# Side-chain replacements in a minibinder against L-rhamnose mutarotase

## The starting design

The starting design was a helical minibinder of 66 residues, set against L-rhamnose mutarotase from Alcaligenaceae.

Target sequence: MKTCMMLDLKDDEQLIQEYECWHRQVWPEVQAQFSEYGVLSIDIYRLGTRLCMVMETDDTCFDAAAFKQAQLSNSRVQEWERLMWCFQAPTPWTPEGEKWVEAHCIYQFSAEY

Starting binder: SVEEAREEFDEEFEEMLEQFLQEYEGAPPGEQNELLREFFSEMRELREEFEEEIEELEEEEKKESQ

Predicted starting complex, target first:
């Protein structure tokens, strides 16, 4: 299953550059949890101060509630999330207390014929 | 040794990061960006010191093998 998640960055060129640098070496403990819980791929795109994360998950084993609970209970993952929040900002549509927010899919095309 | 230098760097990084996060999260919004910039400067210095130490250790190994 593929989902698109949205989040903003603080409007500061130096902070944006540093945010991207941190993603050149994402901590192994963070990536290990992706693999453990059935996340098949993550791509993060930036345009200006807006981020789009495309995440693919394995429908046979991925459980979003279990994944969220695993992230909340892992101190190393939480440390990564605390660091990332220093650069991030909510979008105008982000519910209070949330970070990544799911965008509504309005069109899909598959050329697997 | 290079392995010992890496372990010391990792320990210093973790201590610096946790101290920074506690200060950042406890600071008013108007002070947070400056704390973040100070953290970057400190991290850059730590990494530069580590890289210099690694280069010195590797040079010493090279001289001893000749």
């Amino acid at each position: 299953m593929k989902t698109c998640m949205m989040l903003d960055l603080k409007d500061d060129e130096q902070l944006i550059q540093e945010y991207e640098c941190w993603h050149r070496q994402v901590w192994p403990e963070v990536q290990a949890q992706f693999s453990e819980y059935g996340v098949l791929s993550i791509d993060i795109y930036r345009l200006g101060t807006r981020l789009c994360m495309v995440m693919e998950t394995d429908d046979t084993c991925f459980d979003a509630a279990a994944f969220k609970q695993a992230q909340l209970s892992n101190s190393r993952v939480q440390e990564w999330e605390r660091l990332m929040w220093c650069f991030q900002a909510p979008t105008p549509w982000t519910p209070e207390g949330e970070k990544w927010v799911e965008a509504h899919c309005i069109y899909q095309f598959s050329a697997e014929y | 040794s290079v392995e010992e230098a890496r372990e010391e760097f990792d320990e210093e990084f973790e201590e610096m990061l946790e101290q920074f996060l506690q200060e950042y999260e406890g600071a008013p919004p108007g002070e947070q960006n400056e704390l973040l910039r100070e953290f970057f400067s400190e991290m850059r210095e730590l990494r530069e010191e580590f890289e210099e130490e690694i280069e010195e250790l590797e040079e010493e190994e090279k001289k001893e093998s000749q």

All structures and binding effects described here were calculated, and only experiments could confirm them.

Two binder helices faced the target. Along the first, Phe13, Leu17, Phe20, Leu21 and Tyr24 covered a surface that included the target's Trp22, Trp27, Leu83 and Cys86, while Glu14, Glu18 and Glu25 paired with target arginines. On the second, Leu36 and Phe40 rested on the target's Leu15 and Phe87, and Arg37 reached its Asp12.

Each step made replacements in the best design up to that point, called the current lead, and was judged against it. Residues belong to the binder unless assigned to the target.

## Step 1: leucine 17 to phenylalanine, glutamate 18 to tryptophan, phenylalanine 40 to asparagine

Leu17 had touched the target's Trp27, Glu79 and Leu83, Glu18 had paired with its Arg82, and Phe40 had covered its Leu15, Glu18 and Phe87. The variant's predicted affinity was lower than the current lead's.

Phe17 lost the target's Trp27, Trp18 found no lasting partner, and Asn40 gave up the target's Leu15 while hydrogen bonding to its Trp22. Poorer hydrophobic packing may have outweighed the contacts gained, though no single replacement could be blamed.

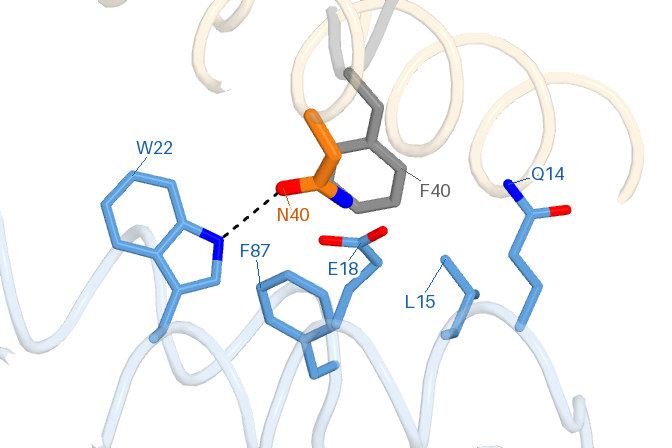
Phenylalanine 40 to asparagine near the target's Leu15, Glu18, Trp22 and Phe87, with the old side chain gray, the new one orange and target residues blue. Dashes in these pictures mark polar contacts in a single prediction; the text goes by what most predictions agree on, which may be fewer bonds.

## Step 2: leucine 17 to lysine, glutamate 18 to threonine, leucine 21 to histidine

Leu17 had sat by the target's Trp27 and Leu83, while Glu18 and Leu21 had both met its Arg82. The computed verdict was a large loss.

No reliable binding arrangement emerged. Exchanging two interface leucines for polar residues plausibly removed too much nonpolar surface.

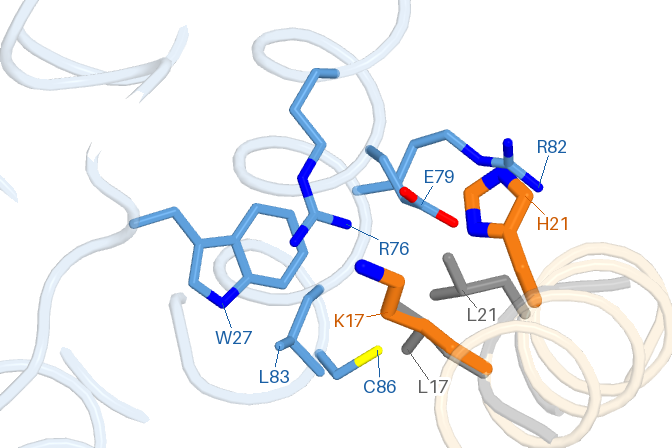
Leucine 17 to lysine and leucine 21 to histidine, overlaid on the earlier design's pose near the target's Trp27, Arg82 and Leu83.

## Step 3: glutamate 11 to leucine, glutamate 14 to arginine, leucine 35 to isoleucine

Of these, only Glu14 had engaged the target, forming a salt bridge with its Arg76 close to its similarly charged Glu79. As modeled, the replacements left binding essentially unaffected.

Leu11 and Ile35 stayed out of contact, and Arg37 lost its bridge to the target's Asp12. Arg14 lay against the target's Arg76 despite their shared charge, as flat guanidinium groups can, which perhaps offset the lost pairing.

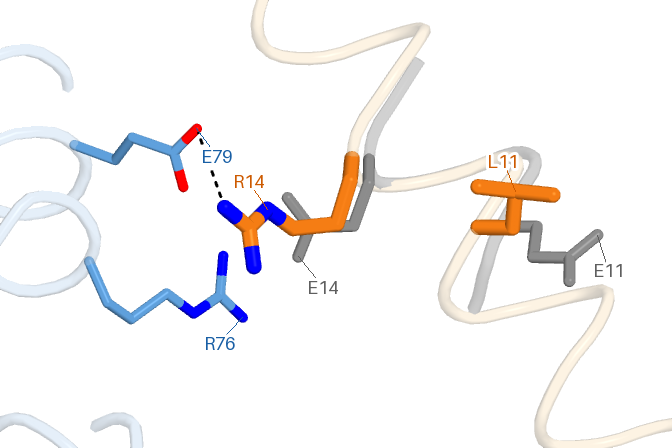
Glutamate 14 to arginine and glutamate 11 to leucine, with the target's Arg76 and Glu79.

## Step 4: glutamate 14 to valine

Here Glu14, the partner of the target's Arg76, was replaced alone. For this variant, predicted binding was lower.

Valine only grazed the target's Arg76 and Glu79. It was probably too short to substitute packing for the salt bridge, and its branched shape also suits helices poorly.

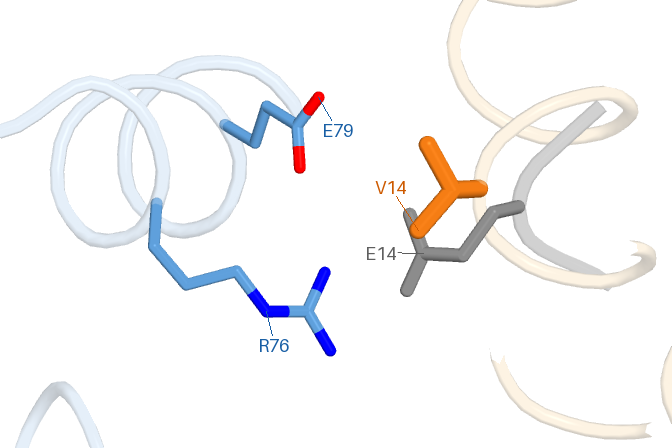
Glutamate 14 to valine beside the target's Arg76 and Glu79.

## Step 5: phenylalanine 13 to tyrosine, glutamine 22 to glutamate, tyrosine 24 to alanine

Phe13 had leaned on the target's Trp22 and Trp27, and Gln22 had just brushed its Arg82. Tyr24 had covered the target's Cys86 and hydrogen bonded to that residue's backbone and to the target's Lys10. Versus the current lead, the variant was predicted to be a far weaker binder.

It could not be placed with confidence. Losing the ring at 24 or adding a hydroxyl beside the tryptophans could each have contributed.

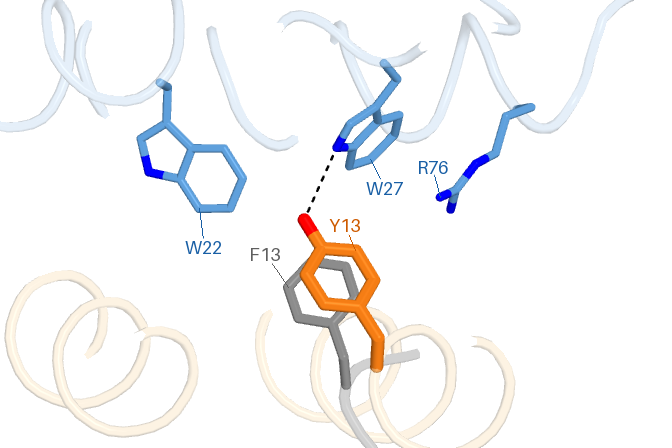
Phenylalanine 13 to tyrosine near the target's Trp22, Trp27 and Arg76.

## Step 6: phenylalanine 20 to arginine

Phe20 had rested on the target's Cys86. Putting arginine in its place loosened the modeled grip.

Arg20 held no stable contact. Although the second helix gained some packing, Phe13 left the target's Trp27, Leu17 left its Leu83, and Tyr24 lost its backbone hydrogen bond. The phenyl ring seemed to help seat the whole first helix.

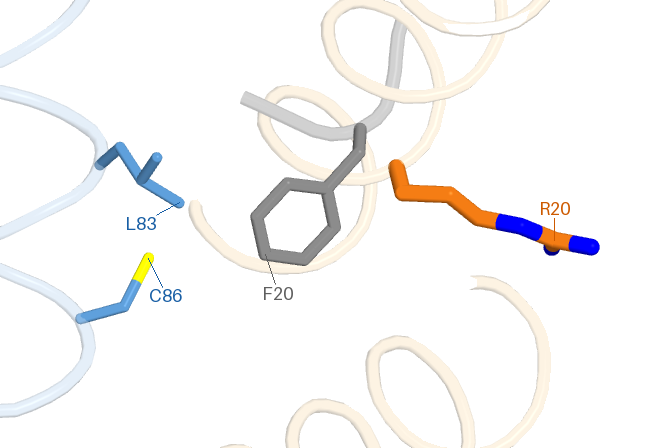
Phenylalanine 20 to arginine near the target's Leu83 and Cys86.

## Step 7: arginine 37 to lysine

Arg37 had formed a salt bridge with the target's Asp12. The lysine variant's computed affinity was higher, and it became the current lead.

Lys37 kept the bridge and also lay against the target's Gln14 and Leu15. Its slimmer chain apparently settled onto that surface while still delivering a positive charge to the aspartate.

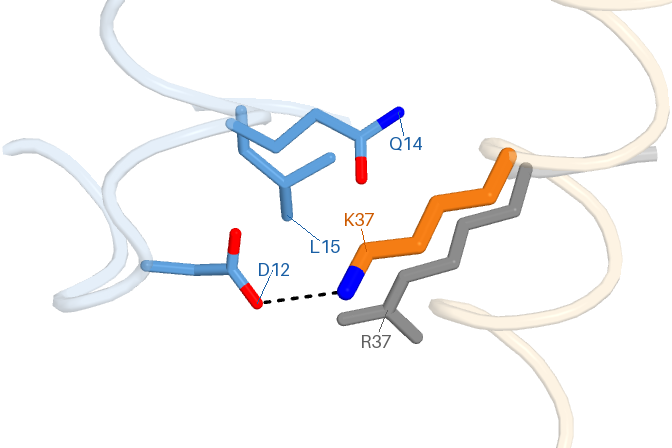
Arginine 37 to lysine with the target's Asp12, Gln14 and Leu15.

## Step 8: phenylalanine 20 to tryptophan

In the new lead, Phe20 still touched the target's Cys86. The prediction for tryptophan was a large loss.

Trp20 made no lasting contact, Phe13 came away from the target's Trp27, and Leu36 from its Phe87. The larger ring probably did not fit. Together with the arginine result, this suggested that both size and nonpolar character mattered here.

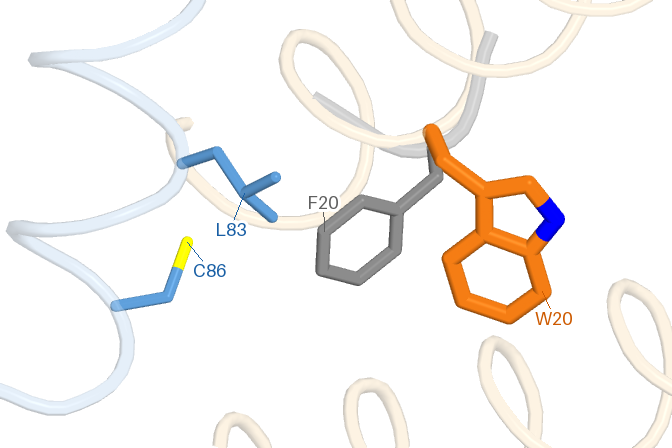
Phenylalanine 20 to tryptophan near the target's Leu83 and Cys86.

## Step 9: phenylalanine 13 to glutamine, glutamate 14 to lysine, tyrosine 24 to isoleucine

The old residues had engaged, respectively, the target's Trp22 and Trp27, its Arg76, and its Lys10 and Cys86. In the model, this combination greatly impaired binding.

Gln13 lost the tryptophans, Ile24 scarcely reached the target's Cys86, and the bridges from Glu18 and Glu25 to its Arg82 disappeared. Lys14 did pair with the target's Glu29. Removal of two aromatic rings was a likely cause, though neither was tested alone.

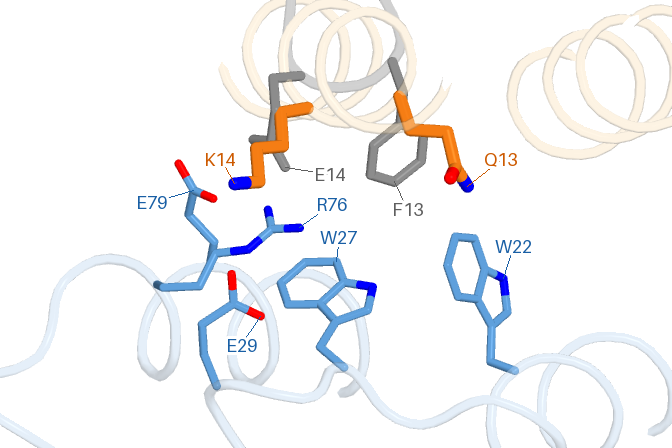
Glutamate 14 to lysine and phenylalanine 13 to glutamine, with the target's Trp22, Trp27, Glu29 and Arg76.

## Step 10: glutamate 14 to arginine

Glu14 had been bridging to the target's Arg76, and this time arginine came without other replacements. Predicted binding held about steady, and the lead was retained.

Arg14 lay along the target's Arg76 and formed a salt bridge with its Glu29. With both charges nearby, this site seemed to accept a long side chain of either sign.

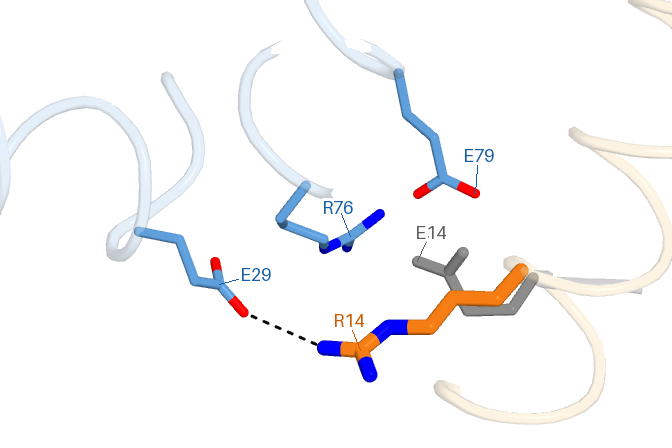
Glutamate 14 to arginine among the target's Glu29, Arg76 and Glu79.

## Step 11: glutamate 25 to methionine

Glu25 had paired with the target's Arg82. Against the current lead, the methionine variant was expected to bind much more weakly.

Met25 found no partner, and Phe40 slipped off the target's Leu15. An uncharged chain could not replace the salt bridge, which likely anchored this end of the helix.

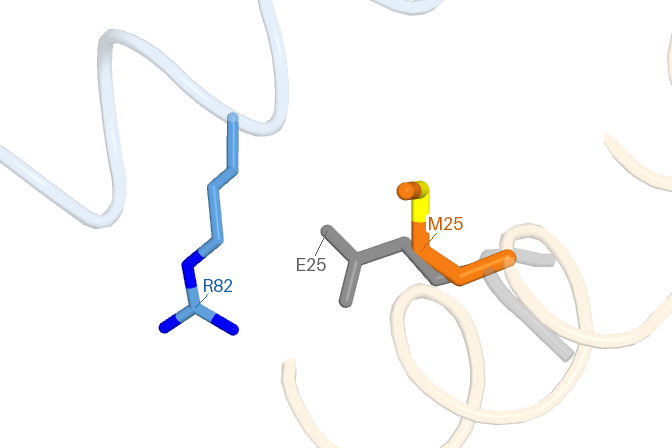
Glutamate 25 to methionine near the target's Arg82.

## Step 12: leucine 17 to tyrosine, lysine 37 to arginine, phenylalanine 39 to glutamine

Leu17 had touched the target's Trp27, Glu79 and Leu83, Lys37 its Asp12, Gln14 and Leu15, and Phe39, only faintly, its Trp22 and Leu83. Together the replacements sharply loosened the predicted grip.

The binder shifted. Tyr17 additionally reached the target's Trp22, but Phe13 lost that residue and Phe20 lost the target's Cys86. Arg37 kept only its salt bridge, and Gln39 was out of contact. The bulky tyrosine may have displaced the helix, compounding the reversal of step 7.

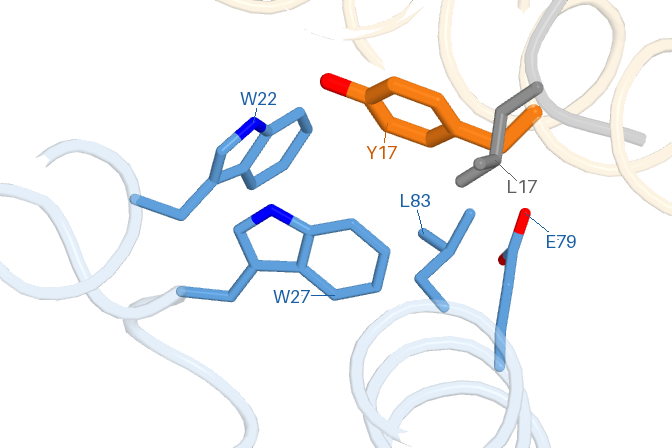
Leucine 17 to tyrosine among the target's Trp22, Trp27, Glu79 and Leu83.

## Step 13: leucine 17 to methionine, glutamate 18 to arginine, leucine 21 to glutamate

Leu17 had lain between the target's Trp27, Glu79 and Leu83, with Glu18 and Leu21 at its Arg82. The variant's modeled affinity was far below the current lead's.

Met17 retained only the target's Glu79, and Arg18 had no stable partner. Glu21 bridged to the target's Arg82 but sat near its negative Glu79, and Glu25 lost its own bridge. The new pairing apparently could not make up for what was given up.

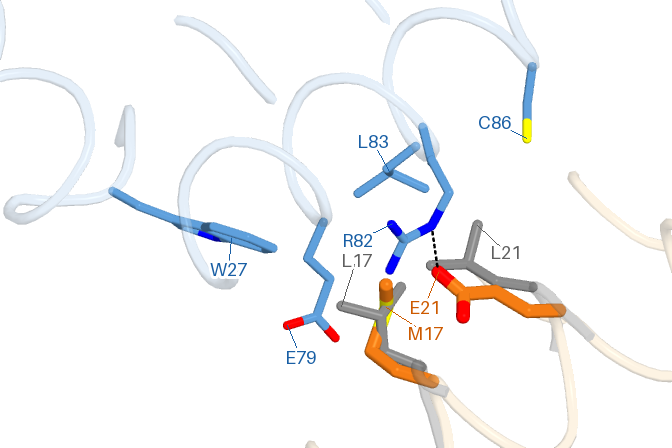
Leucine 17 to methionine and leucine 21 to glutamate, with the target's Trp27, Glu79, Arg82 and Leu83.

## Step 14: glutamate 18 to leucine

The binder's Glu18 had paired with the target's Arg82 while lying near its Glu79. The computed verdict was roughly neutral, so the lead stood.

Leu18 took over from Leu17 in packing against the target's Glu79. Relief of charge repulsion may have balanced the lost bridge, making this glutamate more dispensable than Glu25.

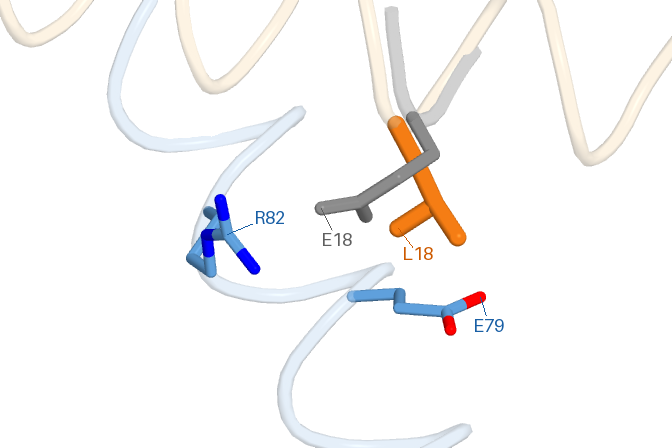
Glutamate 18 to leucine beside the target's Glu79 and Arg82.

## Step 15: tyrosine 24 to phenylalanine

Tyr24 had covered the target's Cys86, with hydrogen bonds to that backbone and to the target's Lys10. Removing the hydroxyl left modeled binding about the same, and tyrosine was kept.

Phe24 preserved the packing without the hydrogen bonds. The ring therefore seemed the more valuable part, perhaps because water competes for such polar partners.

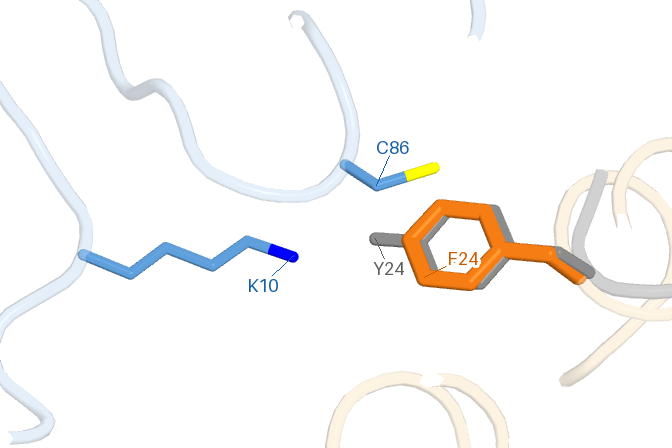
Tyrosine 24 to phenylalanine near the target's Lys10 and Cys86.

## Step 16: phenylalanine 20 to asparagine, leucine 21 to isoleucine, glutamate 25 to valine

Phe20 had met the target's Cys86, and Leu21 and Glu25 its Arg82. For this combination, predicted binding was much lower.

No dependable pose was found. The result was consistent with the sensitivity of positions 20 and 25 to single replacements, and all three new residues favor helices less than the originals.

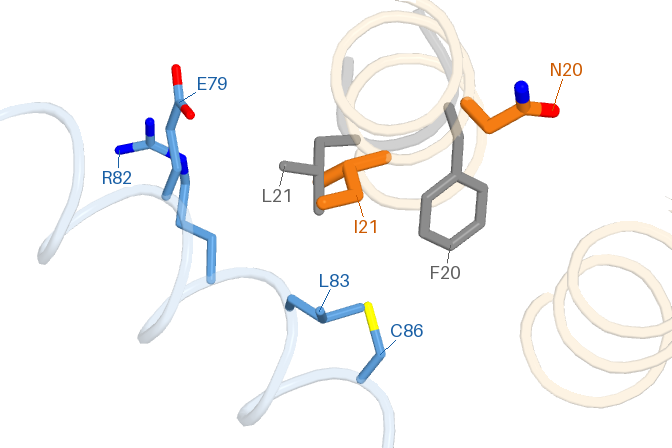
Leucine 21 to isoleucine and phenylalanine 20 to asparagine, with the target's Arg82, Leu83 and Cys86.

## Step 17: proline 29 to lysine, phenylalanine 40 to leucine, arginine 47 to methionine

Pro29 and Arg47 had made no lasting target contact, while Phe40 had covered the target's Leu15, Glu18 and Phe87. Versus the current lead, the variant was predicted to be the stronger binder, and it took over.

Leu40 kept the target's Glu18 and Phe87 but not its Leu15, and Lys29 and Met47 stayed off the target. These contacts did not explain the gain, which could not be credited to any one replacement.

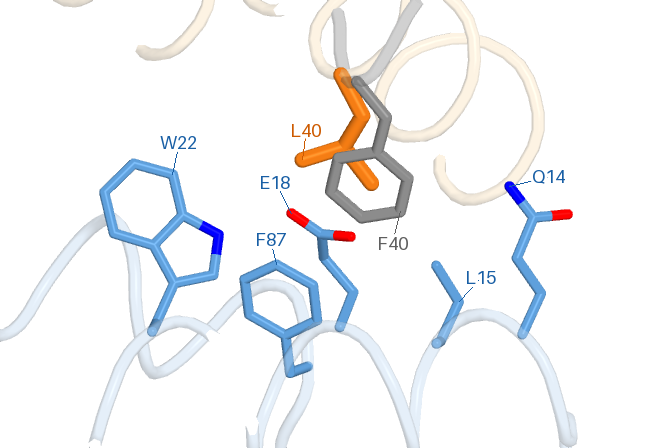
Phenylalanine 40 to leucine near the target's Leu15, Glu18 and Phe87.

## The best design

The design from step 17 was the best overall, carrying Lys29, Lys37, Leu40 and Met47. It was predicted to bind far better than the start, with a confidently modeled interface in which Asn33 also hydrogen bonded to the target's Lys10.

Final binder: SVEEAREEFDEEFEEMLEQFLQEYEGAPKGEQNELLKEFLSEMRELMEEFEEEIEELEEEEKKESQ

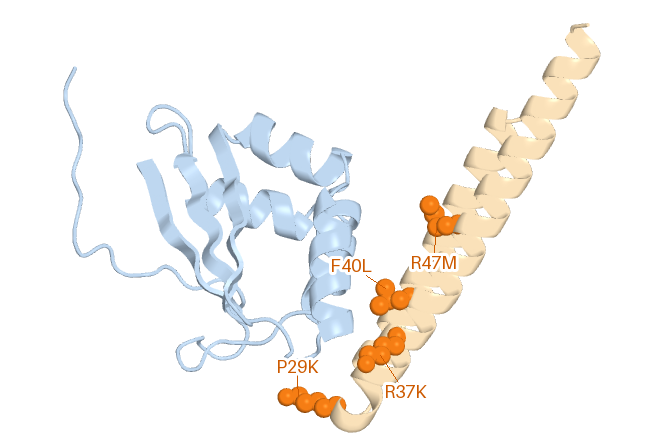
The final complex, with the target pale blue, the binder pale orange and side chains that differ from the start as orange spheres.

## What this target wants from a binder

The predictions favored a closely fitted nonpolar face on the first helix. Phe20 at the target's Cys86 tolerated neither a larger ring nor a charge, and position 24 accepted tyrosine or phenylalanine. Phe13 by the target's tryptophans, Leu17 by its Leu83 and Leu21 by its Arg82 also appeared worth keeping, although they were only changed in combinations.

Among charged positions, the models favored glutamate at 25 for the target's Arg82 and lysine over arginine at 37 for its Asp12. Position 14 accepted glutamate or arginine, and position 18 glutamate or leucine. On the second helix, the best design placed leucines at 36 and 40 against the target's Phe87.

The predictions argued against making the nonpolar face polar, enlarging position 20, shortening position 14 to valine or removing the charge at 25.